# Designing a minibinder against acylphosphatase

The target is acylphosphatase from *Shewanella amazonensis*.

Target sequence: MRRVLIRVKGKVQGVCFRRFALERARELGVTGYVTNMDDGSVQILAQGSAPLVEKLIDWCWEGSPAASVNAVEVNEDEADEIYLDFSITQS

Starting binder sequence: GVEKVMEEAGKVFKDEMDPTDLKGLYDQIKGASDGLADEFAELLKQIPKDKAYQLLVEMLKIMKEVEDPNEIMKKFIEAAKAILAQ

The two are predicted to dock like this:
Amino acid sequence: MRRVLIRVKGKVQGVCFRRFALERARELGVTGYVTNMDDGSVQILAQGSAPLVEKLIDWCWEGSPAASVNAVEVNEDEADEIYLDFSITQS
Amino acid sequence: GVEKVMEEAGKVFKDEMDPTDLKGLYDQIKGASDGLADEFAELLKQIPKDKAYQLLVEMLKIMKEVEDPNEIMKKFIEAAKAILAQ
């Protein structure tokens, strides 16, 4: 339905962001992945219905209880890979 | 000391915290007194697996609001005791 690449910037690594993103995505039924980037940001690939993907984007502004988010950048993704679950990719 | 906390946190939160998250915890609590850290480490040994996530959420909230390692550790101790009293 909709697939986006989300880049979350701020104090978002070392605060369990990825684990909380996993929980939220599974709660919503959104598939894809979350990973830490070398520049200190977090990247999420989110695939699902447009309303549910939008809810995950909204959640990214909150993040984990210890996160301080100052930017959420969203780009439409044109890749054709199908994701059946949501996972943390750690390298 | 803080080393004991990190050892126990790695066990209690093995499914929630990876090495990057554990380093984030360490950076916040380094410098805490050995007495407070040892007390918290002993409480971590007692946290049941099914309450680990609940404790982690409280710890993360504390780390966002509090900067002093000793005050962080005092609040961690309070949170762990509250969970164990349930």

Every structure here is computed, so each effect on binding is a prediction, not a measurement.

## Gly24 to Ser

The binder's Gly24, in helix 2, only grazes the target's Gly14. Is Ser tolerated here without loss of affinity?

No, predicted affinity falls. Ser24 rests against the target's Gly14 and hydrogen-bonds to its backbone, but the binder's Asp21 loses its salt bridge to target Arg18, probably a poor trade.

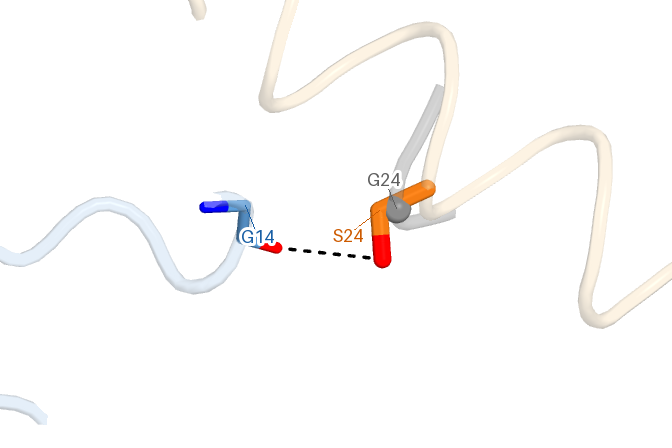
Gly24 to Ser beside target Gly14, with the old residue gray, the new one orange and the target blue. Only one of the repeated predictions is pictured each time, with dashes for its possible hydrogen bonds; the description keeps to bonds found in a majority of the models.

## Asp21 to His

Besides pairing with target Arg18, the binder's Asp21, in helix 2, lies against target Cys16 and hydrogen-bonds to its backbone. Should we expect His to enhance or reduce affinity?

It is expected to reduce it greatly, and no reliable binding arrangement emerges. A bulky, mostly neutral ring probably cannot do the small carboxylate's jobs.

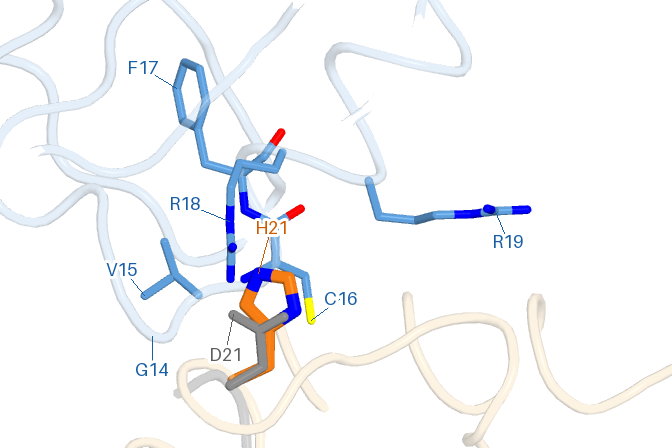
Asp21 to His, overlaid on the earlier pose, near target Cys16 and Arg18.

## Tyr53 to Leu and Leu60 to Lys

In binder helix 4, Tyr53 touches the target's Phe20, while Leu60 nestles among its Cys16, Phe20, Pro65 and Ala66. Do Leu at 53 and Lys at 60 leave binding intact?

No, predicted binding is badly impaired, and the binder's placement becomes uncertain. Putting a charge in a nonpolar patch is a plausible cause, though either replacement could contribute.

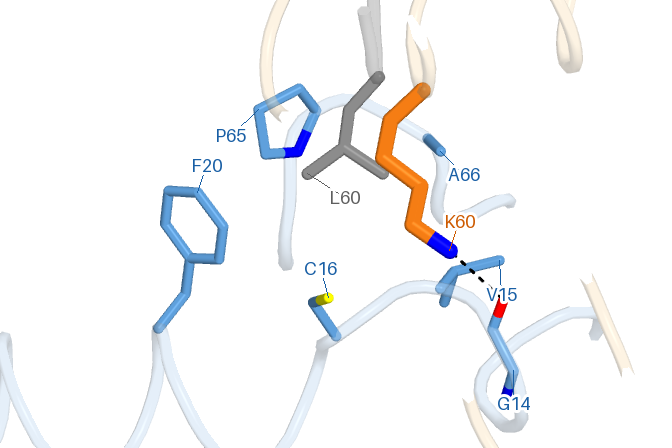
Leu60 to Lys among target Cys16, Phe20, Pro65 and Ala66.

## Glu16 to Leu and Ile62 to Val

The binder's loop residue Glu16 merely brushes target Cys16 and Arg19, and its Ile62, in helix 4, has no lasting target contact. Need we worry about Leu at 16 and Val at 62?

No, binding is predicted to improve, and both replacements are carried forward. Leu16 leans on target Arg19, which also gains a hydrogen bond to the backbone of binder Asp15. Val62 still has no regular partner on the target. Leucine may suit the arginine's hydrocarbon stem, but neither replacement is tested alone.

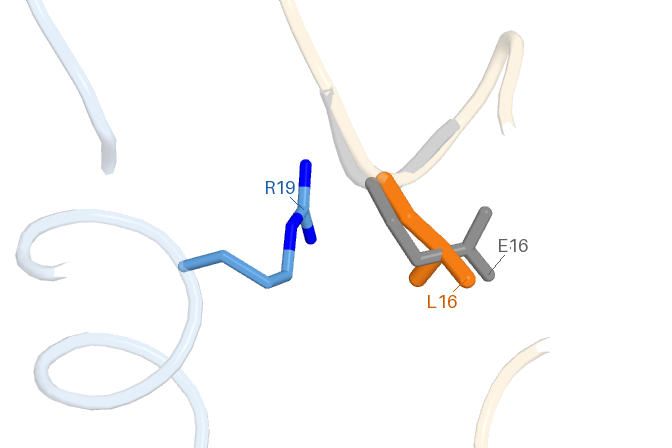
Glu16 to Leu beside target Arg19.

## Asp21 to Ala

Ala removes the carboxylate with which binder Asp21 engages target Cys16 and Arg18. Which binds more tightly, this variant or the best design so far?

The best design so far does, by a wide predicted margin, and the variant has no dependable pose. Since Ala is small, lost polar bonds explain this better than crowding.

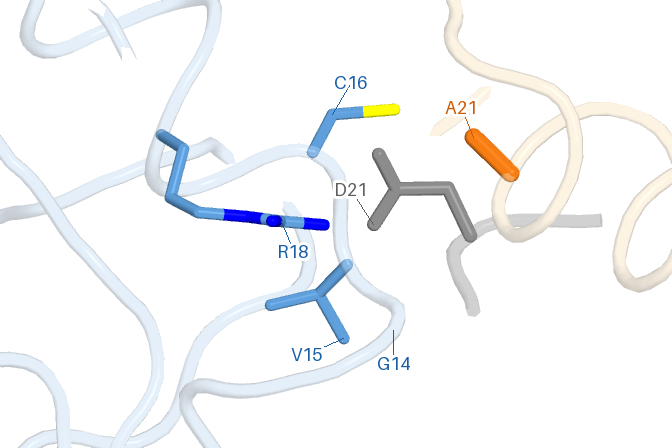
Asp21 to Ala near target Cys16 and Arg18.

## Asp21 to Ile and Val57 to Trp

Binder Asp21 links target Cys16 and Arg18, and binder Val57, in helix 4, touches target Phe20. What do Ile at 21 and Trp at 57 do to affinity?

They sharply reduce predicted affinity, leaving the complex poorly defined. Losing the carboxylate may be enough, so we learn little about Trp57.

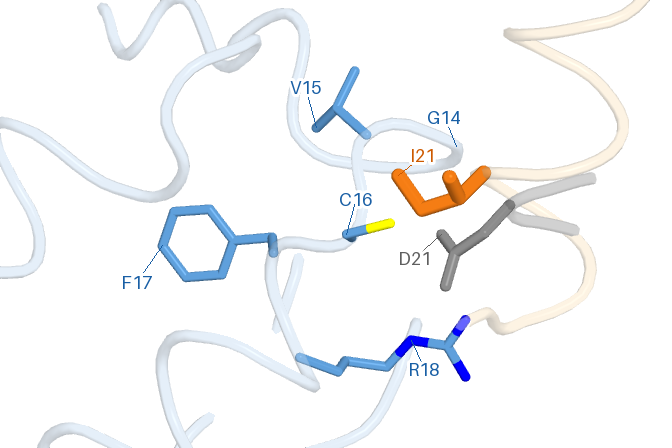
Asp21 to Ile, overlaid on the earlier pose, near target Cys16 and Arg18.

## Asp15 to Thr and Asp18 to Ala

In the binder's loop, Asp15 hydrogen-bonds through its backbone to target Arg19, and Asp18 forms a salt bridge with target Arg18. Are Thr at 15 and Ala at 18 tolerated?

No, much of the computed affinity is lost, with no trustworthy pose. Thr retains the backbone groups, so suspicion falls on the missing charge at 18, without proof.

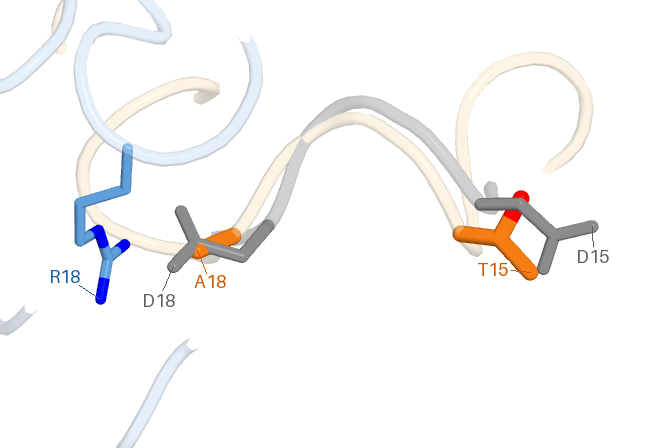
Asp15 to Thr and Asp18 to Ala, with target Arg18.

## Asp21 to Thr and Leu60 to Trp

Binder Asp21 holds target Cys16 and Arg18, while binder Leu60 covers the patch around target Phe20 and Pro65. Are Thr at 21 and Trp at 60 likely to raise or lower affinity?

They are expected to lower it steeply, and the binder cannot be placed with confidence. Lost charge and excess bulk may both matter.

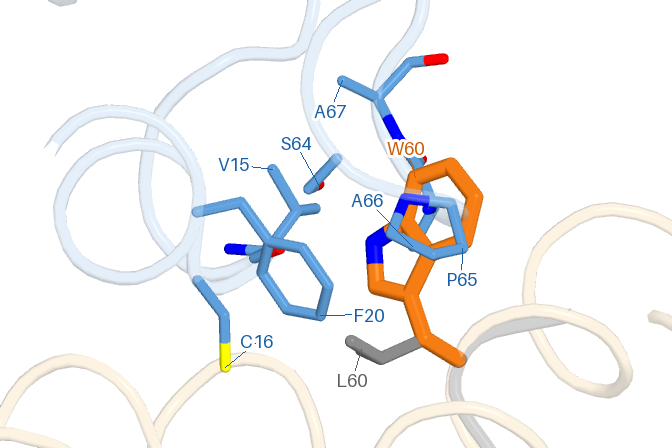
Leu60 to Trp, overlaid on the earlier pose, among target Cys16, Phe20, Pro65 and Ala66.

## Asp18 to Glu

The binder's Asp18 pairs with target Arg18, and Glu offers the same charge one carbon farther out. Does that leave binding intact?

No, modelled binding weakens. Glu18 lies along target Arg18 and hydrogen-bonds to target Gln90, while binder Thr20 gains a hydrogen bond to that arginine. Yet the salt bridge is gone, suggesting that reach matters as well as charge.

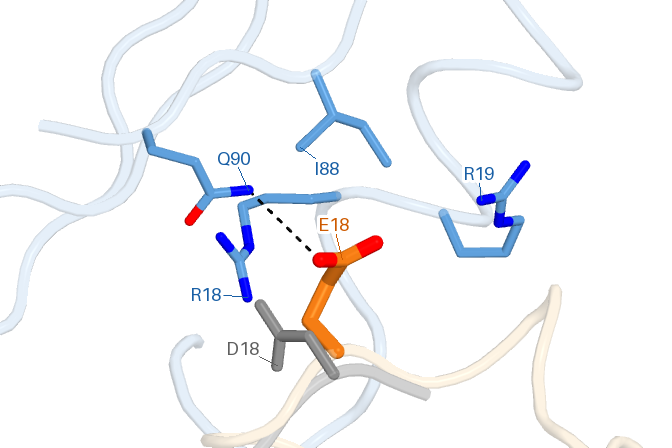
Asp18 to Glu near target Arg18 and Gln90.

## Lys64 to Phe

Lys64, in binder helix 4, rests on target Ala66 and hydrogen-bonds to the backbone of target Ala67. Need we worry about putting Phe here?

Yes, binding is predicted to be far worse. Phe64 touches the target's Ala66, Ala67 and Ser68, but its ring cannot donate the hydrogen bond, and broader contact apparently does not compensate.

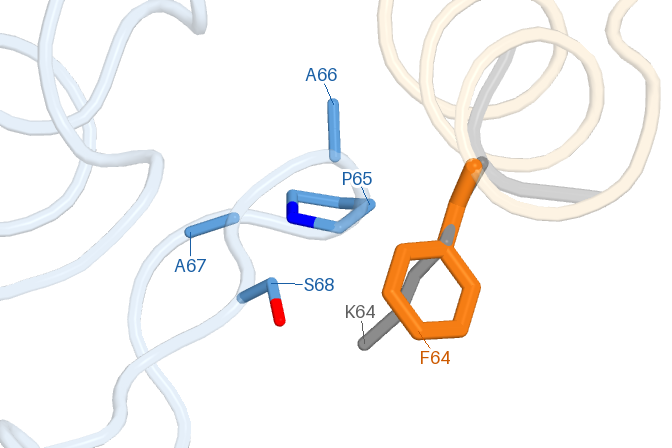
Lys64 to Phe beside target Ala66, Ala67 and Ser68.

## Tyr53 to His

In the best design so far, Tyr53 lies against the target's Phe20 and Glu23. Which binds more tightly, that design or the His variant?

The variant is predicted to, so His53 is carried forward. It keeps both contacts and adds a hydrogen bond to target Glu23. The smaller ring probably positions a donor well for that carboxylate.

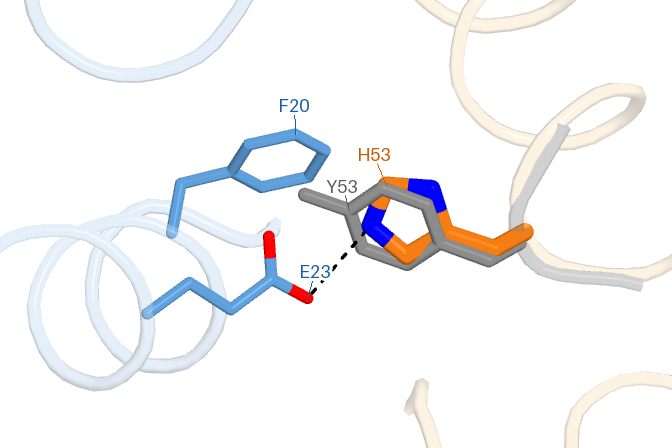
Tyr53 to His beside target Phe20 and Glu23.

## Leu56 to Tyr and Leu60 to Trp

Both leucines of binder helix 4 touch target Cys16, and Leu60 also meets target Phe20, Pro65 and Ala66. What happens to affinity with Tyr at 56 and Trp at 60?

Predicted affinity plunges, and no convincing complex forms. The large rings may overcrowd the patch, though their effects cannot be separated.

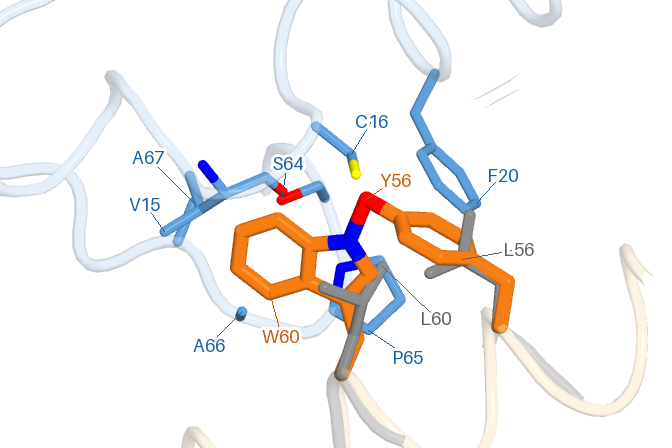
Leu56 to Tyr and Leu60 to Trp, overlaid on the earlier pose, near target Cys16, Phe20 and Pro65.

## Leu16 to Pro and Asp21 to Ser

Binder Leu16 leans on target Arg19, and binder Asp21 engages target Cys16 and Arg18. Can the design take Pro at 16 and Ser at 21 without losing affinity?

No, the predicted loss is large and the binding mode unclear. Pro may distort the loop, but Ser also lacks the negative charge, like every replacement tried at 21.

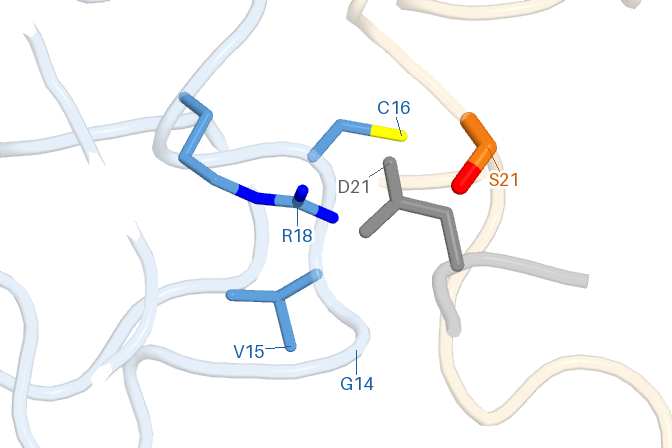
Asp21 to Ser, overlaid on the earlier pose, near target Cys16 and Arg18.

## Gly24 to Gln

The binder's Gly24 has no side chain and scarcely meets target Gly14. Would Gln enhance or reduce affinity?

A large reduction is expected. Gln24 presses on target Gly14, while binder Asp21 gains contact with that glycine and a hydrogen bond to target Val15's backbone, but loses its salt bridge to target Arg18. As with Ser, a side chain here seems to disturb Asp21.

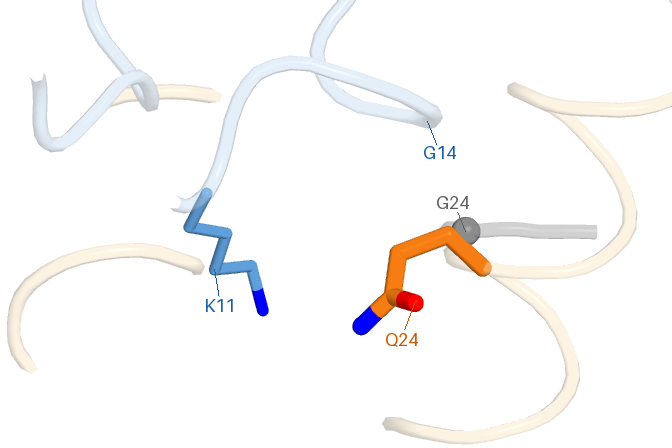
Gly24 to Gln near target Lys11 and Gly14.

## Leu16 to Met and His53 to Glu

Binder Leu16 contacts target Arg19, while binder His53 touches target Phe20 and hydrogen-bonds to target Glu23. Is binding preserved with Met at 16 and Glu at 53?

No, computed binding suffers greatly. Met16 only skims target Cys16 and Arg19, and Glu53 brings its negative charge close to target Glu23. Repulsion and looser packing could both contribute.

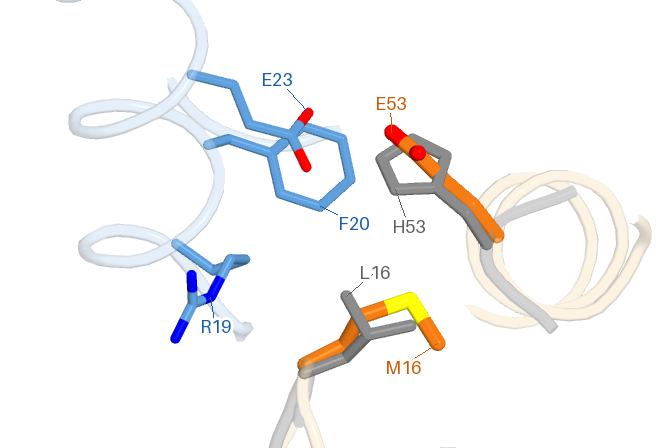
Leu16 to Met and His53 to Glu, with target Arg19, Phe20 and Glu23.

## Asp18 to Trp

Asp18 supplies the binder loop's salt bridge to target Arg18. Need we worry about exchanging it for Trp?

Yes, predicted binding is much weaker, with no settled pose. A large neutral ring cannot form that ion pair and may also be hard to accommodate.

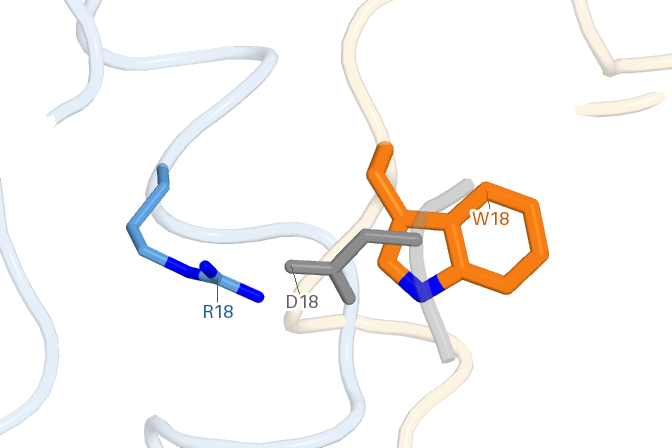
Asp18 to Trp, overlaid on the earlier pose, beside target Arg18.

## Val57 to Leu

Binder Val57 sits against target Phe20. What does Leu, one carbon larger, do to affinity?

It lowers predicted affinity, even though Leu57 reaches both Phe20 and Pro65 of the target. The contacts do not explain the loss.

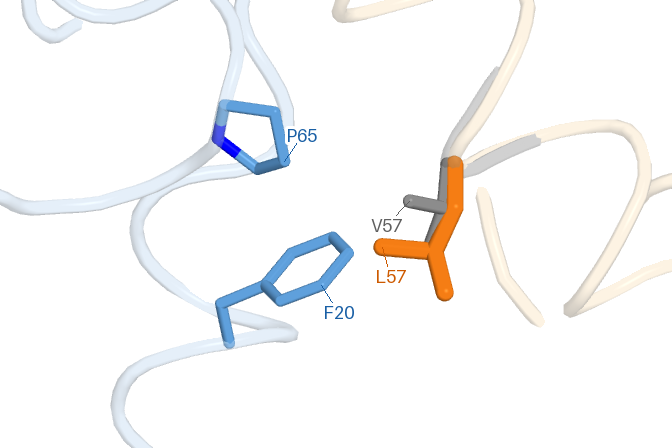
Val57 to Leu beside target Phe20 and Pro65.

## What the target asks of a binder

The best design overall carries Glu16 to Leu, Tyr53 to His and Ile62 to Val. It is predicted to bind far better than the starting design, with a confidently modelled interface.

Final sequence: GVEKVMEEAGKVFKDLMDPTDLKGLYDQIKGASDGLADEFAELLKQIPKDKAHQLLVEMLKVMKEVEDPNEIMKKFIEAAKAILAQ

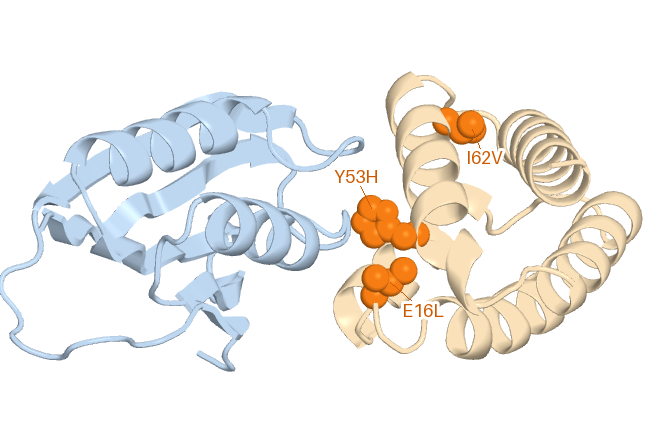
The final complex, with the target pale blue, the binder pale orange and the changed side chains as orange spheres.

Around the target's Arg18, the predictions favor short acidic side chains: Asp at binder positions 18 and 21, with the latter also bonding to the backbone of target Cys16. Gly at binder position 24 appears to protect that arrangement. Leu16 against target Arg19 is favored too, although its gain comes together with Val62.

Over the target's Cys16, Phe20, Pro65 and Ala66, the favored design uses moderately sized nonpolar residues: Leu56, Val57, Leu60 and the untested Met17. Hydrogen-bonding binder residues flank them, His53 for target Glu23 and Lys64 for the backbone of target Ala67.

The predictions argue against replacing Asp18 or Asp21, adding a side chain at 24, enlarging Val57 or trading Lys64's hydrogen bond for packing. Less directly, paired replacements warn against an acid at 53, a charge at 60 and large rings at 56 or 60. Extra contact tends not to pay when it costs an existing polar bond.